User: The target is a leucine-rich repeat protein from Brachyspira.

Target sequence: MKLPNNLETIPDSMLESCGSINTITIPASVKKIENSVFFYCKNFENIRFLNGNLQSMTVGKDIFAGCPLKNVYIPKNSSASDEEWRNTLGIKSTVKIIRE

Starting nanobody, numbered sequentially: QVQLQESGGGLVQAGGSLRLSCAASGSLPSFNIMGWYRQAPGKQRELVAAISTNGKIKYANSVKGRFTISRDNAANTVYLQMNSLKPEDTAVYYCNVLMDSPDSDDIEYWGQGTQVTVSS

The predicted pose of the binder on its target:
């Protein structure tokens, strides 16, 4: 699934019908991801962030509740550590962070 | 161990209503997600609705506006109010609970299912 290139906020209602989505790419324009936005997206295994500036984003709580998330892809040049990404996103220790 | 028991299924004419209940026995973590799935003969099991302990809700598109999920956190019980029932809603309805585990994949428990039959 591809989000609009100029999207600034991912609201909690945008992905309510995400039952078949496996992978989402978050455009670099996104500054805010609301609480629980990917709630119970039961096929959602992979997320890719195009913005490597973690501090420029506000990330809500429990955004992956009920998701079988496996991989988080972040830009290779992100200055934030893998631990900072993991803590900000609230992801389990089993989720891989991949710099690409 | 968690055990789930569904109730409230049955036979109803098209346009009618049913209310399903599912009580969880055993110890649940403070955050969990309870839900309803259904499976018609020859089809894959599909999500109907889910609700977290924090009140976040998700519906399948096919039931939006007709079905309402709710829960009683103190009783660890989830409900499904099914209105405007159609023959295509005929299925075995399963309750489930998904429990978050920080160091492993989430753990799911399933009920035995309750039959809902909608006659035309």
């Amino acid at each position: 699934m591809k989000l609009p290139n100029n999207l600034e906020t991912i609201p909690d209602s945008m992905l309510e019908s995400c039952g078949s989505i496996n992978t989402i790419t978050i455009p670099a324009s996104v500054k805010k991801i609301e609480n629980s936005v990917f709630f119970y997206c039961k096929n959602f295994e992979n997320i890719r962030f195009l913005n490597g500036n973690l501090q420029s984003m506000t990330v809500g709580k429990d955004i992956f509740a009920g998701c079988p998330l496996k991989n988080v892809y972040i830009p290779k040049n992100s200055s934030a550590s893998d631990e900072e990404w993991r803590n900000t996103l609230g992801i389990k220790s089993t989720v891989k962070i991949i710099r690409e | 161990q968690v055990q789930l028991q569904e109730s409230g299924g049955g036979l109803v004419q098209a346009g009618g209503s049913l209310r399903l209940s599912c009580a969880a026995s055993g110890s649940l973590p403070s955050f969990n997600i309870m839900g309803w799935y259904r499976q018609a003969p020859g089809k894959q099991r599909e999500l109907v609705a889910a609700i977290s302990t924090n009140g976040k809700i998700k519906y399948a598109n096919s039931v939006k506006g007709r079905f309402t999920i709710s829960r009683d956190n103190a009783a660890n019980t989830v409900y499904l109010q099914m209105n405007s029932l159609k023959p295509e809603d005929t299925a075995v309805y399963y309750c489930n609970v998904l429990m978050d585990s920080p160091d492993s994949d989430d753990i799911e428990y399933w009920g035995q299912g309750t039959q809902v039959t909608v006659s035309s």

Advisor: All structures and binding effects here are computed predictions, untested by experiment.

User: What do Ser104→Lys and Asp106→Pro do in the nanobody's CDR3?

Advisor: Predicted affinity is essentially unchanged, so the starting design remains the incumbent. Position 104 goes from grazing the target's Lys92 to making a backbone hydrogen bond with it. Pro106 gives up a salt bridge to Lys92 and rests against the target's Cys67 and Pro68. These gains and losses may cancel.

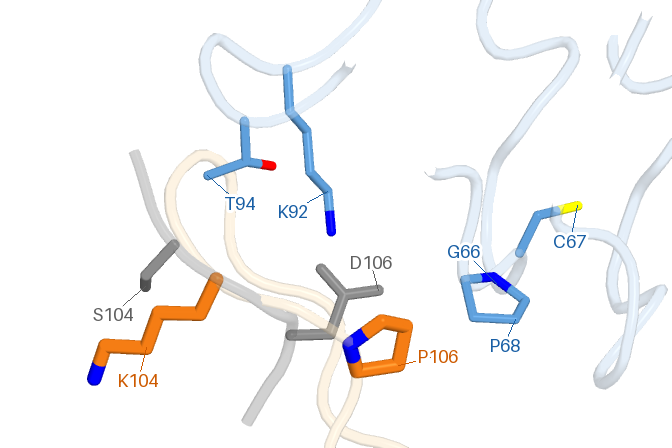
Ser104→Lys and Asp106→Pro near the target's Cys67, Pro68 and Lys92, with old side chains gray, new ones orange and target residues blue. These views use one predicted model apiece and draw its polar contacts as dashes; the description keeps to bonds found in a majority of the models.

User: How about Ser52→Asn in CDR2?

Advisor: The calculation strongly disfavors it. Ser52 sits against the target's Phe39, and with asparagine the complex has no reliable modeled arrangement. A larger polar group probably fits poorly beside that ring.

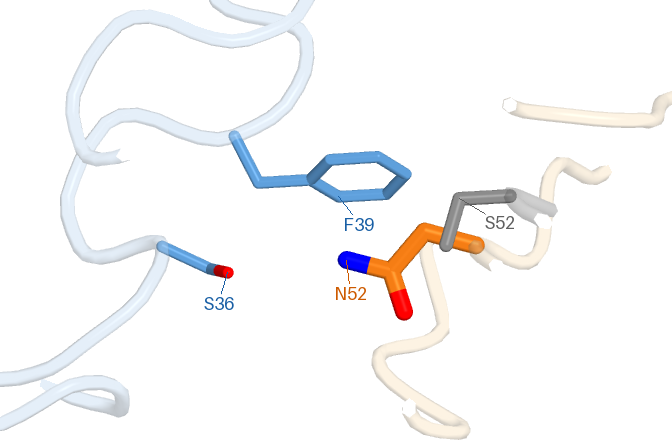
Ser52→Asn beside the target's Ser36 and Phe39.

User: And Leu98→Val with Asp103→Asn in CDR3?

Advisor: Predicted affinity falls. Leu98 lies against the target's Gly66, whereas the shorter valine only brushes its Tyr40. Asn103 preserves the hydrogen bond to the target's Ser93, so lost reach at 98 is the likelier cause, though neither swap is isolated.

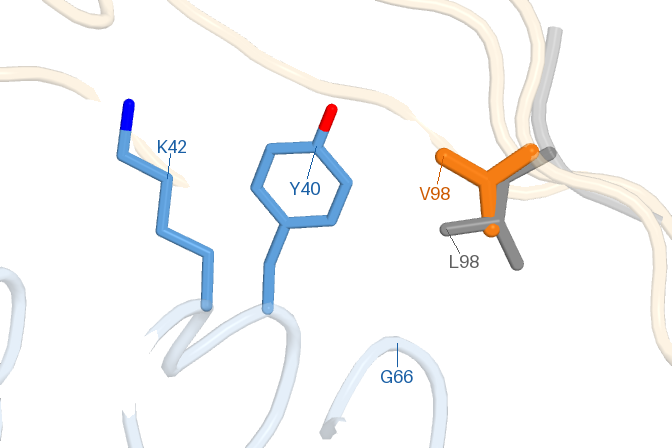
Leu98→Val near the target's Tyr40, Lys42 and Gly66.

User: What happens with Asn96→Trp, at the base of CDR3?

Advisor: The predicted effect is strongly negative. Asn96 hydrogen-bonds to the target's Tyr40, and tryptophan leaves no convincing bound model. The nanobody's Ile33, Tyr37, Leu47 and Ala50 already surround that tyrosine, so an indole probably lacks room.

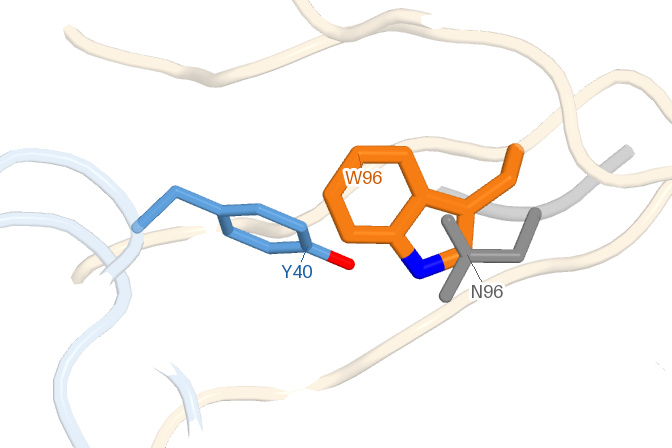
Asn96→Trp beside the target's Tyr40.

User: What about Asn54→Lys in CDR2?

Advisor: Predicted affinity rises, and this design becomes the incumbent. Asparagine hardly reaches the target's Asp62, while lysine forms a salt bridge with it. The added length and positive charge appear to suit that acidic spot.

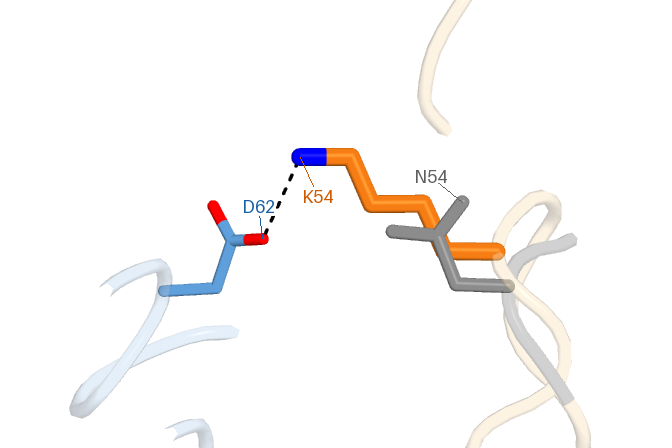
Asn54→Lys beside the target's Asp62.

User: How does Ile33→Leu in CDR1 fare with Ser104→Arg?

Advisor: Predicted affinity falls sharply. Leu33 still meets the target's Phe39 and Tyr40 but loses Ala65. Ser104 has a backbone hydrogen bond to the target's Lys92 in the incumbent, and arginine only skims that residue. Altered branching at 33 could spoil a close fit, but either swap may contribute.

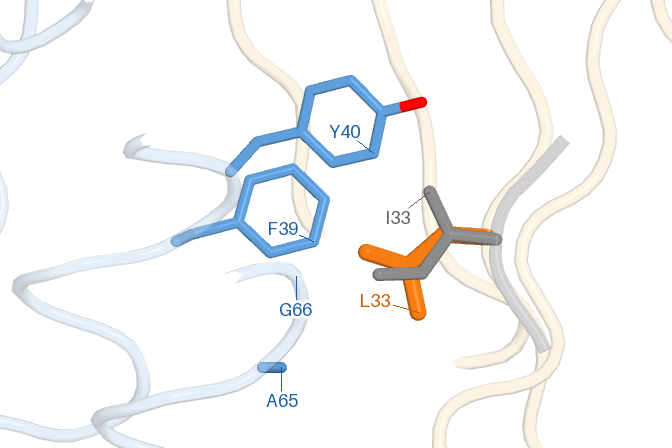
Ile33→Leu near the target's Phe39, Tyr40 and Ala65.

User: What follows from Asp100→Leu and Pro102→Glu in CDR3?

Advisor: The calculation favors the pair, and both join the incumbent. Position 100 trades a salt bridge with the target's Lys92 for light contact with Ala65 and Gly66, and position 102 loses its backbone hydrogen bond to the target's Ser93. Those losses do not explain a gain, but the binder may settle better elsewhere: its Phe31 now meets Asp62, Leu98 meets Tyr40, and Lys58 hydrogen-bonds to Tyr40's backbone.

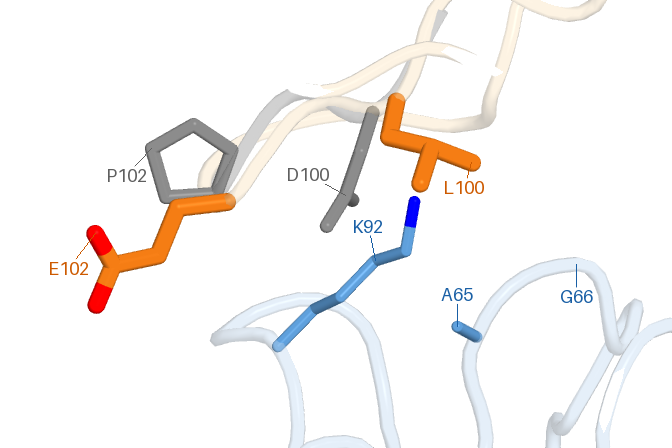
Asp100→Leu and Pro102→Glu near the target's Ala65, Gly66 and Lys92.

User: Does Lys54→Arg change anything?

Advisor: The predicted effect is neutral, so lysine stays. Both form the salt bridge to the target's Asp62, suggesting that a long, positive side chain matters more than its exact shape.

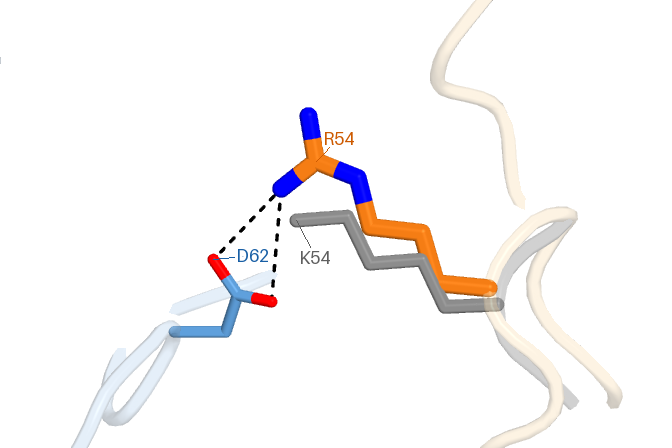
Lys54→Arg beside the target's Asp62.

User: And Ser101→Ala in CDR3?

Advisor: Predicted affinity holds steady, and the incumbent keeps serine. The hydrogen bond to the target's Lys92 uses this residue's backbone and survives the swap, so the hydroxyl seems dispensable.

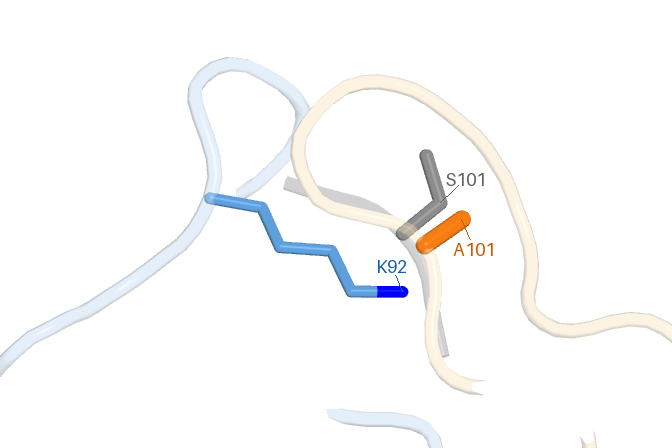
Ser101→Ala beside the target's Lys92.

User: What about Asp103→Asn with Asp105→Asn?

Advisor: The calculation shows no real preference, and the incumbent stands. Both positions lie loosely near the target's Thr94 before and after, although Ser104 loses its backbone bond to the target's Lys92. These peripheral charges seem to matter little, which further points to valine in the earlier Leu98→Val pair.

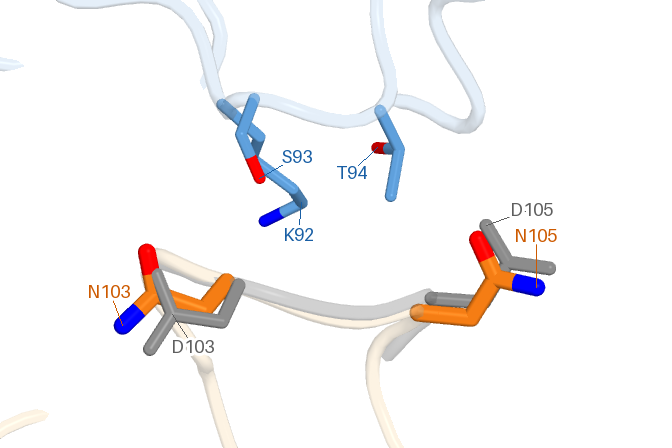
Asp103→Asn and Asp105→Asn near the target's Lys92, Ser93 and Thr94.

User: How do Leu98→Lys and Asp103→Leu fare?

Advisor: They are heavily disfavored by the calculation. Leu98 fits against the target's Tyr40 and Gly66, which lysine scarcely contacts. Leu103 gains a backbone hydrogen bond to the target's Ser93, but the binder's Lys58, Asn61 and Ser101 lose hydrogen bonds. A charge in the nonpolar spot at 98 is a plausible cause, though the pairing leaves doubt.

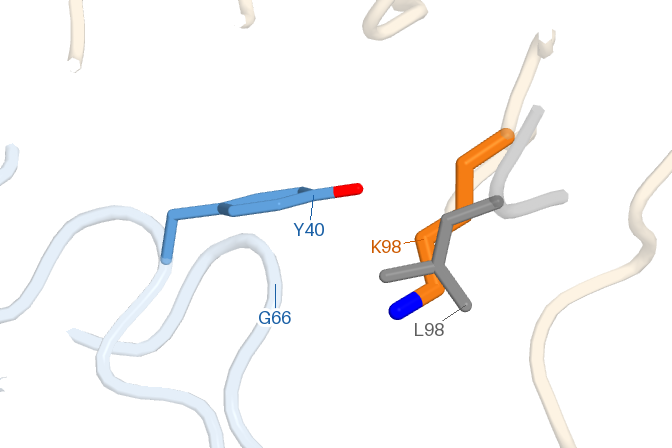
Leu98→Lys near the target's Tyr40 and Gly66.

User: What of Ile57→Tyr in CDR2 with Asp105→Thr?

Advisor: Predicted affinity barely moves, and neither swap is kept. Either residue at 57 only grazes the target's Phe39, and 105 stays marginally in touch with its Lys92. Both positions seem too peripheral to matter much.

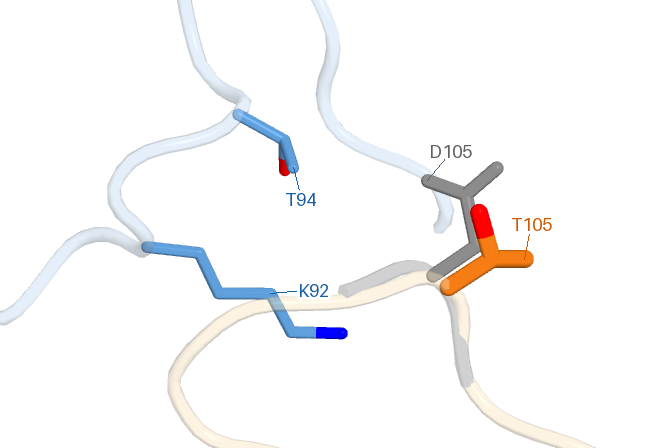
Asp105→Thr near the target's Lys92 and Thr94.

User: And Leu100→Arg?

Advisor: The predicted effect is negligible, so leucine stays. Arginine leaves the target's Ala65 and Gly66 to lie along Lys92 and hydrogen-bond to Gly90's backbone. Meanwhile, the binder's Phe31 loses Asp62, and its Tyr37 and Lys58 lose hydrogen bonds, perhaps offsetting the gain.

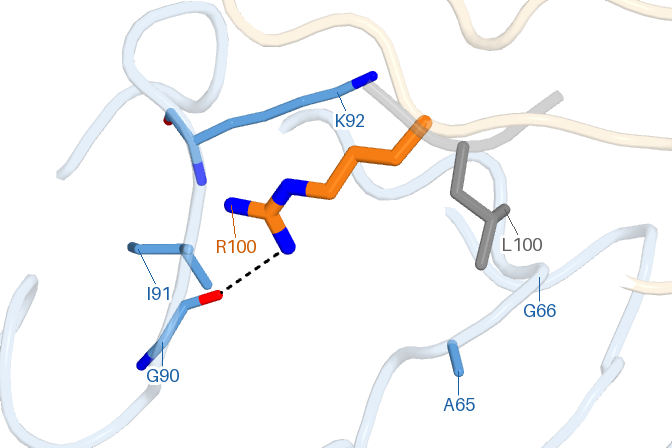
Leu100→Arg near the target's Ala65, Gly66, Gly90 and Lys92.

User: What does Ile33→Leu do alongside Lys58→Leu in CDR2?

Advisor: Predicted affinity falls steeply. Both leucines still contact the target's Phe39 and Tyr40, but Leu58 cannot make lysine's hydrogen bonds to the backbones of the target's Glu16 and Tyr40. Lysine seems to suit this site by offering both a nonpolar stem and a polar tip. Leu33 has now appeared in two poor pairs, so it is also suspect.

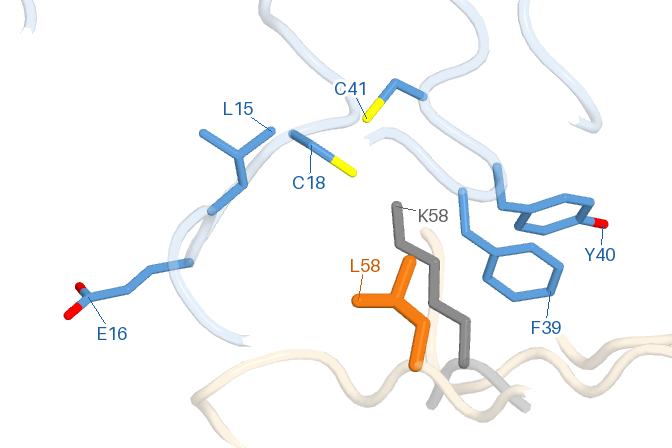
Lys58→Leu near the target's Glu16, Phe39 and Tyr40.

User: How about Ile33→Asn with Lys56→Asn in CDR2?

Advisor: The predicted effect is severely negative, with no dependable bound structure. Ile33 covers the target's Phe39 and Tyr40, while Lys56 lies against its Ser36 and Phe39 and forms a salt bridge with Asp12. Short, neutral amides probably replace neither the nonpolar surface nor the charge, but the two effects cannot be separated.

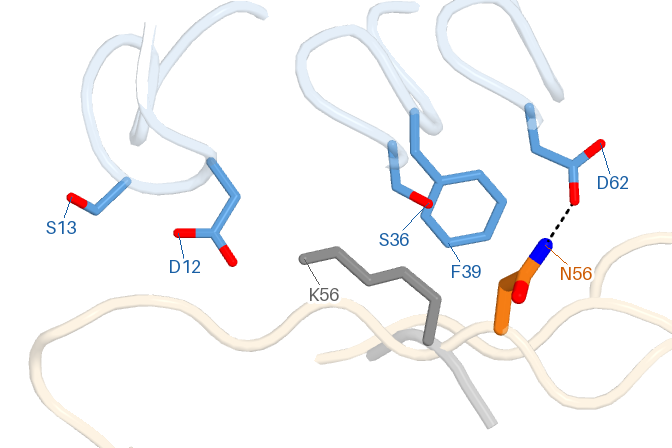
Lys56→Asn near the target's Asp12, Ser36 and Phe39.

User: What happens with Ala50→Val in CDR2 and Ser104→Arg?

Advisor: Predicted affinity rises, and both swaps enter the incumbent. Ala50 touches the target's Tyr40, while valine reaches Phe39 too. Arg104 gives up the backbone bond to the target's Lys92, and the binder's Tyr37, Asn61 and Asn96 each lose a hydrogen bond. Fuller packing on the aromatic rings plausibly outweighs this, though valine is not isolated. Arg104 is tolerated here, casting more suspicion on Leu33 in their earlier pairing.

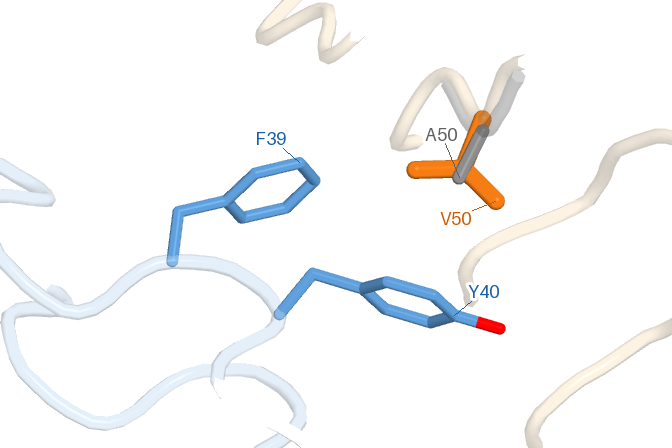
Ala50→Val beside the target's Phe39 and Tyr40.

User: Which design is best overall?

Advisor: The incumbent carrying Ala50→Val, Asn54→Lys, Asp100→Leu, Pro102→Glu and Ser104→Arg. Its predicted affinity is far above the starting design's, and its interface is modeled with confidence.

Final sequence: QVQLQESGGGLVQAGGSLRLSCAASGSLPSFNIMGWYRQAPGKQRELVAVISTKGKIKYANSVKGRFTISRDNAANTVYLQMNSLKPEDTAVYYCNVLMLSEDRDDIEYWGQGTQVTVSS

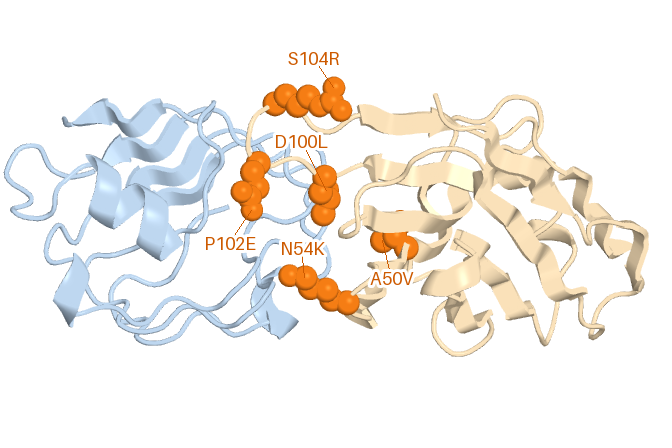
The final complex, with the target pale blue, the binder pale orange and side chains that differ from the start as orange spheres.

User: What does this target want from a binder?

Advisor: The predictions favor close, mostly nonpolar packing around the target's Phe39 and Tyr40, supplied by the binder's Ile33, Tyr37, Leu47, Val50, Leu98 and a small Ser52. Around that core, they favor long, positive side chains: lysine or arginine at 54 for the target's Asp62, Lys56 for its Asp12, and Lys58 for its backbone at Tyr40. The binder's Lys64, Asp106 and Glu108 retain salt bridges to the target's Glu16, Lys92 and Lys42, while positions 57 and 100 to 106 tolerate varied swaps.

The clearest things to avoid are the larger residues tried at 52 and 96. On the less direct evidence of paired swaps, the predictions also disfavor replacing Ile33, shortening or charging Leu98, and removing the lysines at 56 and 58.